User: The target is a bacterial ferredoxin, and the starting design is an 81-residue minibinder.

Target sequence: MVAAGFAKMGIETARRHVFLCPGPECCAREAGLATWDELKARLKACGAPALRTKAECLRICAGGPWMVVYPEGTWYGGVTPERCERIVKEHVEGGRPVAEWIVRTQPLEGGGA

Starting binder: SEMDEIIERFLAEIADASDEEMKEKLNAFRLRVLEERAREYARRGGSPESPRAFIRYIAELLLELLENNPRLSKFFEIEYN

Predicted structure:
Amino acid sequence: MVAAGFAKMGIETARRHVFLCPGPECCAREAGLATWDELKARLKACGAPALRTKAECLRICAGGPWMVVYPEGTWYGGVTPERCERIVKEHVEGGRPVAEWIVRTQPLEGGGA
Amino acid sequence: SEMDEIIERFLAEIADASDEEMKEKLNAFRLRVLEERAREYARRGGSPESPRAFIRYIAELLLELLENNPRLSKFFEIEYN
């Protein structure tokens, strides 16, 4: 409840939403949770206005931890804490997706189809 | 609306779902919501939706689901920073 209340306050300011799958199906749970903790720390340290969602299943059963950054719809695989730090710095804060780790881009503005 | 129907169907599907079934249904629901949001955007003439409007819509939906269905907190969390 308290965390949800803070998320509501952030809705008006957030420019990005980061989804993380921390396993256990896509990767070891402890590895996924380490990345989740790093994501929290990096977003707080950089001050970039972002929401983050920990979600248990993204339908990909290997290659995790998986991270998706919206609004671009950029999917990153194998996101270790070190990769997470760089993704937050370059993509979330800097607006530049980290091309070498992108597995897929699925923007939501492709309507009409 | 079509989004309302997607949400209502999901809520009915999870009423008796096991935790295992819930994971699959939640992921399918996420995809259906994202697809329908894109279609609603296109029906409004295709004008670019601002990143903040998109982020706000999805965040509000997820928060509402958690508030009305506390069981879902077991499967996802949403936080600001």

How does this design sit on the target?

Advisor: The structures and binding effects described here are all computed, and none is an experimental measurement. The binder's C-terminal strand pairs with a target strand, with backbone hydrogen bonds from binder F75, E77, E79 and N81 to target E56, K54, R52 and A50, respectively. Binder helix 3 lies across target I11, H17 and F19, while helix 2 reaches the target's C57 to R59 loop and Y70.

User: With that as the baseline, what does E49K/R56G do?

Advisor: The pair ranks lower, and the baseline stays. Binder E49 has no steady target contact, but R56, also in helix 3, lies against target I11 and forms a salt bridge with target E12. The variant cannot be placed reliably. Glycine would remove both interactions and may loosen the helix, although the trial does not separate the two substitutions.

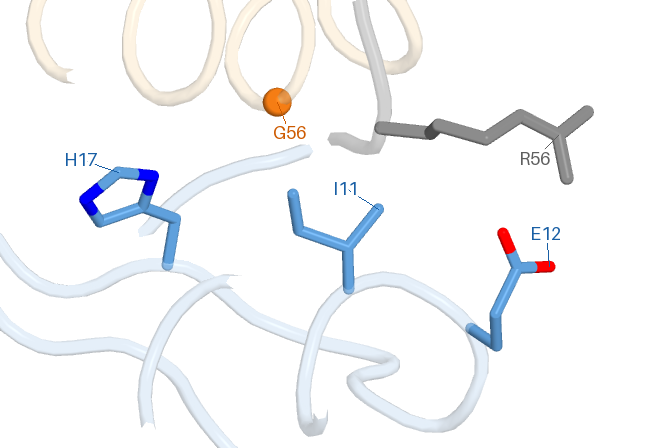
R56G near target I11, E12 and H17, with the variant laid onto the earlier pose, the old side chain in gray, the new residue in orange and the target in blue. Each close-up shows one of several predicted models, with close polar atoms joined by dashes; the text follows the consensus of the predictions, so the two can differ.

User: What about E67Y?

Advisor: It is predicted to bind much more tightly and becomes the baseline. Binder E67, in helix 3, forms a salt bridge with target K8, whereas the tyrosine has no lasting partner. Elsewhere, binder L31, L34 and A38 gain contacts with target L58, F19 and Q106, while a few others go, including the salt bridge from binder E79 to target R52. Helix 2 may settle better, but no direct tyrosine contact explains the gain.

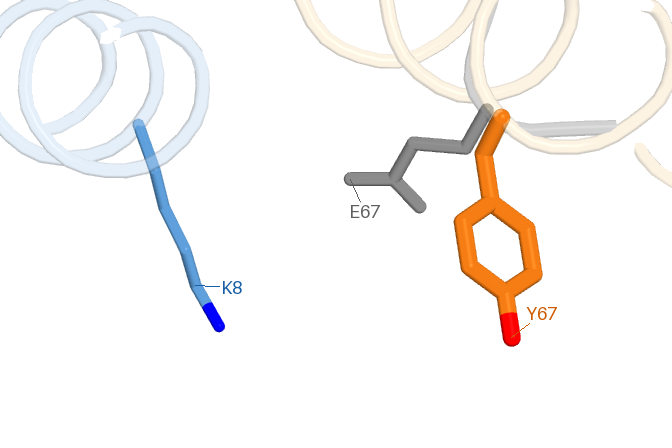
E67Y beside target K8.

User: How does Y80K fare?

Advisor: It ranks far lower and is dropped. Binder Y80, on the strand, nestles against target G10, P49, A50 and L51 and hydrogen-bonds to target T13. With lysine, no dependable binding arrangement emerges. A flexible, charged chain is probably a poor replacement for a broad ring on this largely nonpolar patch.

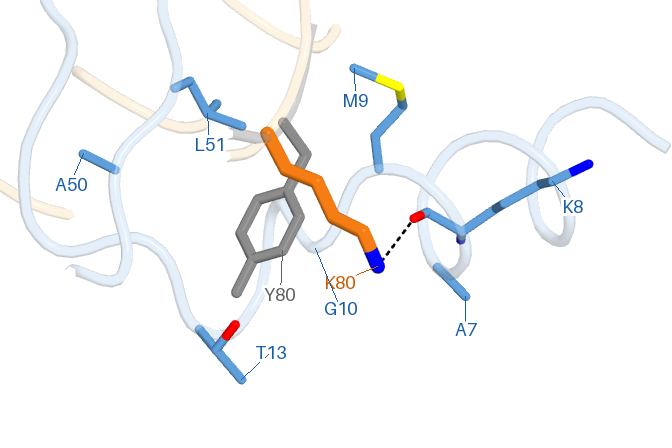
Y80K among target residues including G10, T13, A50 and L51.

User: And N27S/Y80K?

Advisor: The calculation strongly disfavors it, so neither substitution is kept. Binder N27, in helix 2, only grazes target E56 and C57 in the baseline, and the variant's placement is too uncertain to assign new contacts. Since Y80K alone ranks far lower, losing the ring is a sufficient explanation, and the trial says little about serine.

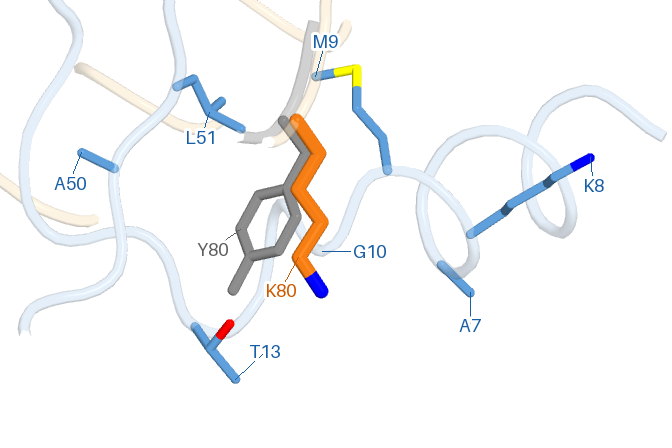
The Y80K substitution of N27S/Y80K, near target G10, T13, A50 and L51.

User: What happens with N27S/R30M?

Advisor: This pair ranks higher, and both substitutions are carried forward. Where asparagine makes only glancing contact, binder S27 hydrogen-bonds to the backbone of target C57 and fits against target C57 and R59. Along helix 2, binder R30 rests on target F19, whereas M30 just brushes target A55. A short polar side chain plausibly suits the target loop, but the gain cannot be assigned to either substitution alone.

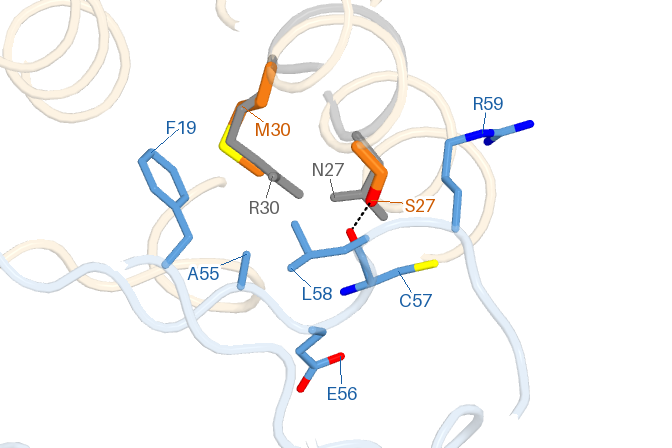
N27S/R30M with target F19 and the stretch from A55 to R59.

User: What is the effect of L34W?

Advisor: It is predicted to bind more weakly, so leucine stays. Either side chain reaches from helix 2 to target F19 and Y70, but with tryptophan, binder L31 loses its contact with target L58. The larger ring may push the neighboring part of the helix away, a cost that a new contact between binder P51 and target P71 apparently does not offset.

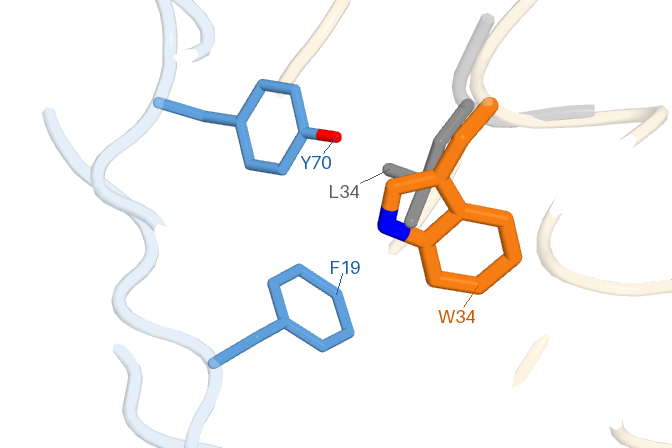
L34W with target F19 and Y70.

User: How about E77H/N81M?

Advisor: The ranking is about the same, and the baseline stands. Binder H77 loses glutamate's salt bridge to target K54 but keeps the backbone hydrogen bond. At the binder's tip, M81 retains backbone pairing with target A50 and trades asparagine's other hydrogen bonds and its contact with target L43 for packing against target P49 and A50. The backbone pairing may matter more than these side chains.

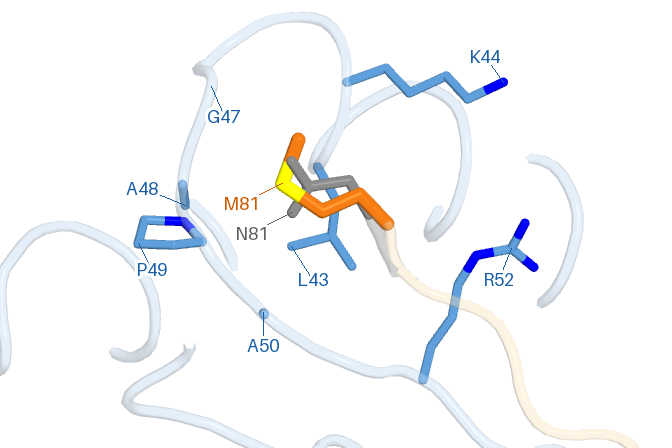
N81M near target L43, P49, A50 and R52.

User: What does E79T do?

Advisor: Predicted binding is essentially unchanged, and it is not adopted. Both residues lie against target R52 and pair with its backbone, and threonine also touches target W36. Threonine generally suits strands, but the extra contact brings no evident benefit.

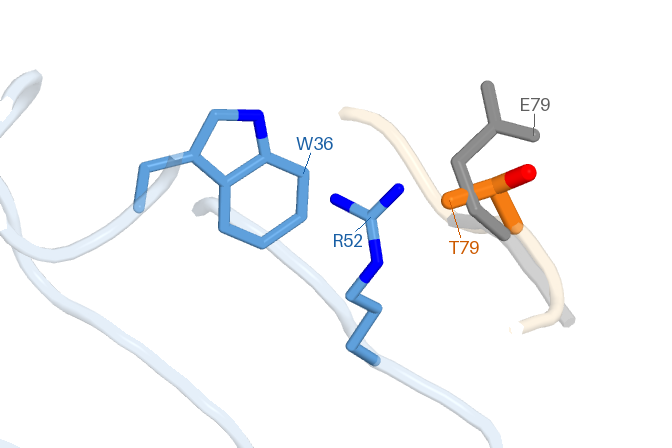
E79T with target W36 and R52.

User: And L63F?

Advisor: It ranks about level, so the baseline keeps leucine. Binder L63, in helix 3, skims target A7 and I11, while phenylalanine sits more fully on target I11. This nonpolar spot seems to accept a larger side chain without rewarding it.

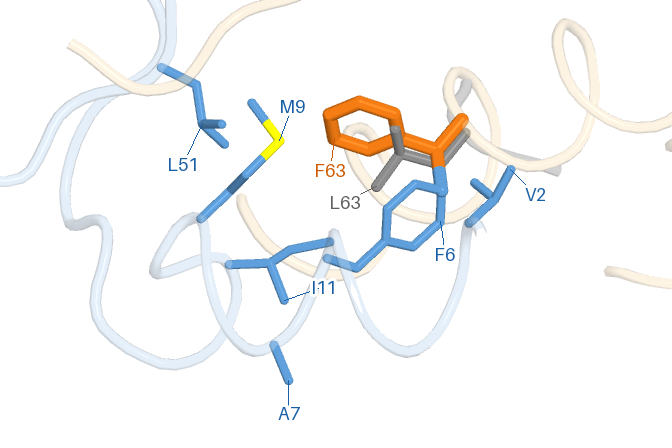
L63F among target residues including F6, A7 and I11.

User: What comes of L31T/F54L?

Advisor: The calculation disfavors the pair, and it is set aside. Binder L31, in helix 2, contacts target L58, R59 and W75, of which threonine keeps only R59. Binder F54, in helix 3, covers target Y70 and P71, of which leucine keeps only P71. Both substitutions shrink the nonpolar contact surface, so either or both could be responsible.

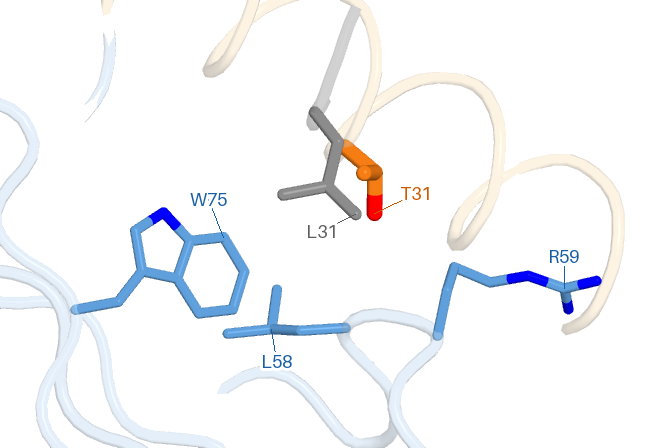
L31T with target L58, R59 and W75.

User: How does K74L compare?

Advisor: It makes no appreciable difference to the ranking and is not kept. Lysine and leucine at this helix 4 position each scarcely reach target E56, so there is probably little interaction to gain or lose.

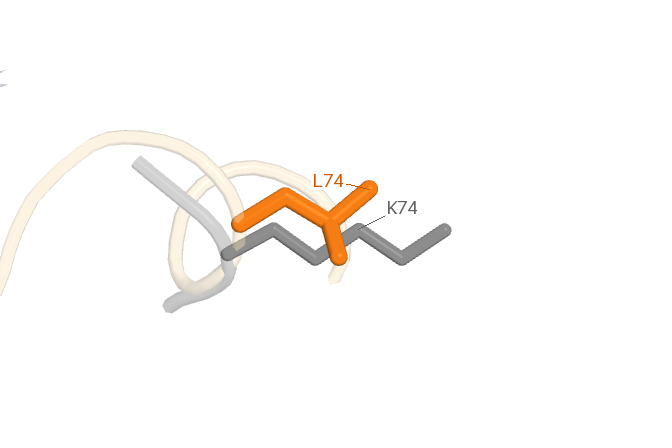
K74L, with no target residue close enough to be drawn.

User: What about A59K/E60R?

Advisor: The calculation is indifferent, leaving the baseline in place. In helix 3, binder A59 touches target I11, while K59 reaches target L51 instead. Binder E60 grazes target I11, and R60 finds no steady partner. Long, flexible side chains may be tolerated here because their charged tips can stay in water.

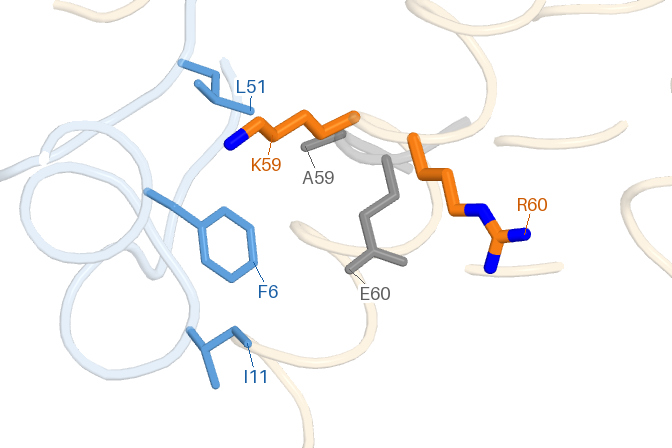
A59K/E60R with target F6, I11 and L51.

User: What does P51G do?

Advisor: It is predicted to bind more tightly and joins the baseline. Binder P51, early in helix 3, lightly touches target R15 and P71, and glycine keeps only a faint contact with target P71. Elsewhere, binder Y41 gains packing against target E72, and binder N81 leaves target L43. Removing the rigid proline may let the helices adjust, though the local contacts do not explain the gain.

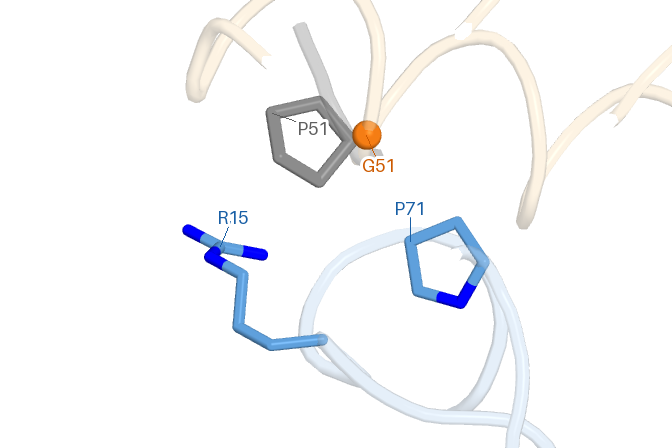
P51G with target R15 and P71.

User: How does I78W fare?

Advisor: It ranks lower, so isoleucine remains. Binder I78 points from the strand onto target H17, whereas tryptophan contacts target A7, I11 and L51. Despite some gains elsewhere, binder L62 comes off target F19, and binder N81 loses a hydrogen bond to the backbone of target A50. The bulky ring may disturb how the strand and helix 3 share this surface.

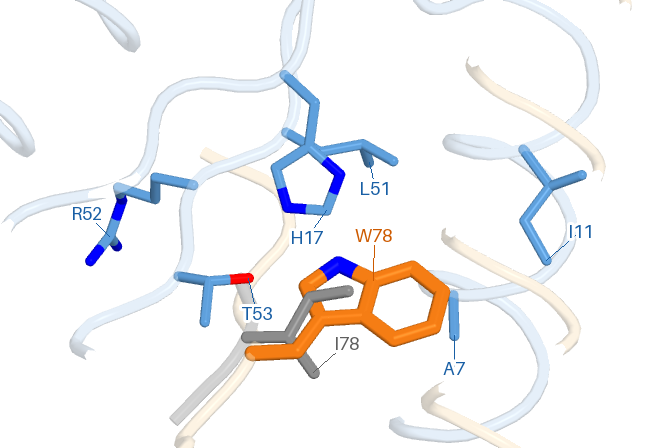
I78W among target residues including A7, I11, H17 and L51.

User: And L62N/Y80F?

Advisor: This variant is predicted to bind much more weakly and is discarded. Binder L62, in helix 3, rests on target F19, while the polar asparagine hardly reaches target F19 or T53. Binder F80 keeps target L51 and adds target M9, but lacks tyrosine's contacts with target G10 and P49 and its hydrogen bond to target T13. Next door, binder N81 loses backbone hydrogen bonds to target A50 and R52. Poorer nonpolar packing and a loosened strand end could both contribute, and the trial isolates neither substitution.

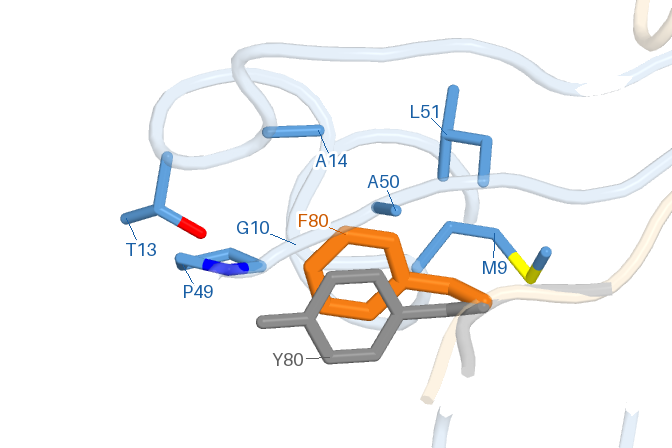
Y80F near target M9, G10, T13, P49 and L51.

User: What is the result of E24Q?

Advisor: It ranks about the same and is not carried forward. Binder E24, in helix 2, forms a salt bridge with target R59, and glutamine hydrogen-bonds to that residue instead. A neutral polar partner appears to serve as well as a charged one.

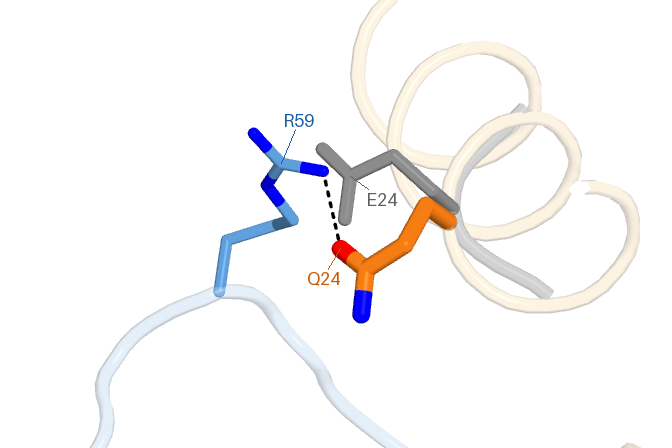
E24Q beside target R59.

User: How about A38S?

Advisor: Predicted binding hardly moves, so alanine stays. Binder A38, in helix 2, sits loosely by target Y70, P71, Q106 and P107. Serine fits against target Y70 and Q106 and hydrogen-bonds to the backbone of target P71 and E72. Those bonds may only repay the cost of taking the hydroxyl out of water.

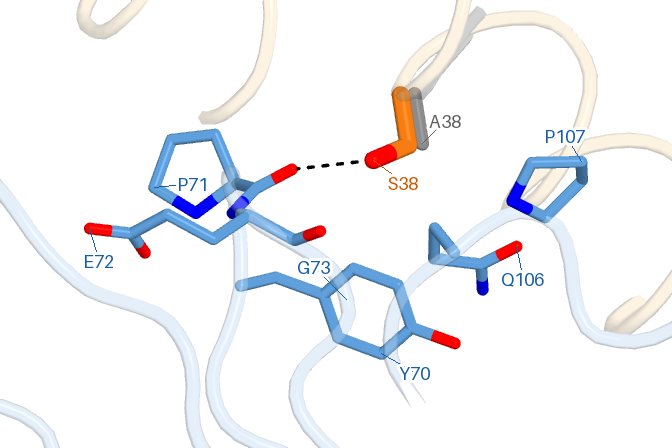
A38S near target Y70, P71, E72 and Q106.

User: What does Y41F do?

Advisor: The calculation has no clear preference, and tyrosine is retained. Both rings extend from helix 2 onto target P71 and E72, which suggests that this hydroxyl adds little.

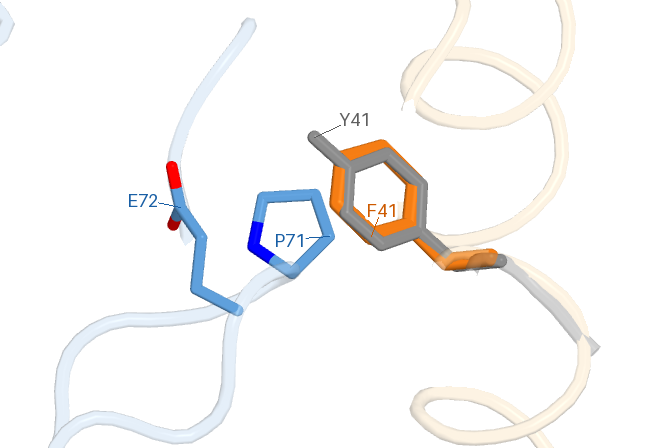
Y41F with target P71 and E72.

User: And A28E?

Advisor: It ranks level with the baseline and is not adopted. Alanine and glutamate at this helix 2 position both make only marginal contact with target R59. Despite the opposite charges, no salt bridge appears in the model.

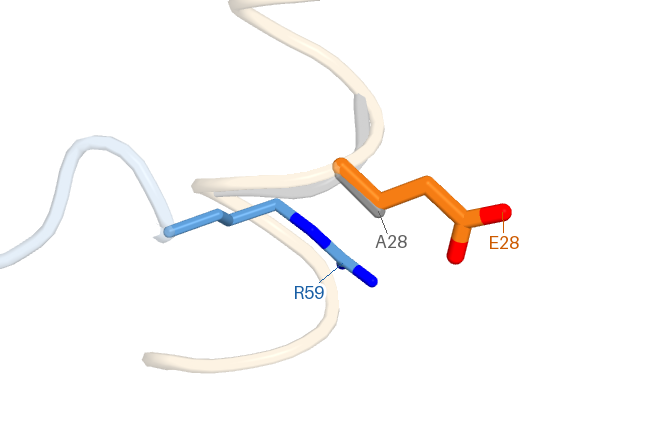
A28E beside target R59.

User: Which design ranks highest overall?

Advisor: The one carrying N27S/R30M/P51G/E67Y. It is predicted to bind much more tightly than the starting design, and its interface is modelled with confidence.

Final binder: SEMDEIIERFLAEIADASDEEMKEKLSAFMLRVLEERAREYARRGGSPESGRAFIRYIAELLLELLYNNPRLSKFFEIEYN

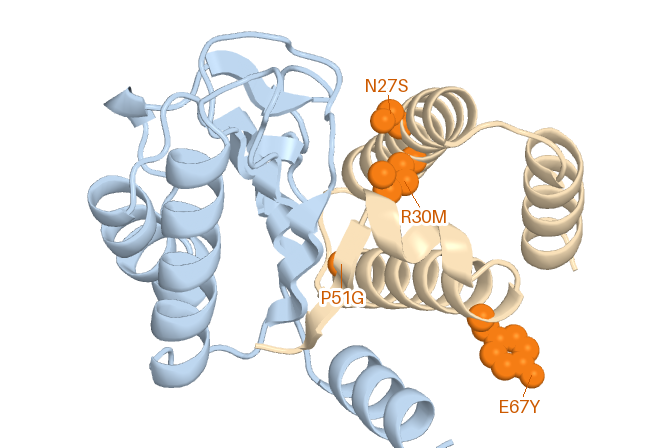
The whole final complex, with the target in pale blue, the binder in pale orange and the side chains that differ from the start as orange spheres.

User: What does this target want from a binder?

Advisor: The predictions favor a strand paired with the target's backbone from A50 to E56, with tyrosine at binder position 80 to cover a nonpolar patch and hydrogen-bond to target T13. Binder positions 77, 79 and 81 tolerate the substitutions tried, all of which preserve that pairing.

They also favor medium-sized hydrophobic side chains: binder L31 on target L58 and W75, binder L34 and L62 on target F19, and binder I78 on target H17. Binder F54 supplies a ring for target Y70, binder S27 a small polar group for the backbone of target C57, and binder R56 a positive charge for target E12. The evidence for positions 27, 30, 31, 54, 56 and 62 comes only from paired substitutions. Binder Y67 and G51 are favored with little direct contact, perhaps through how the helices sit.

The calculation disfavors tryptophan at binder 34 or 78, lysine at 80, and the pairs that strip packing from 31 and 54, from 62 and 80, or from 56. Extra hydrogen bonds or charges around the rim bring no clear predicted gain.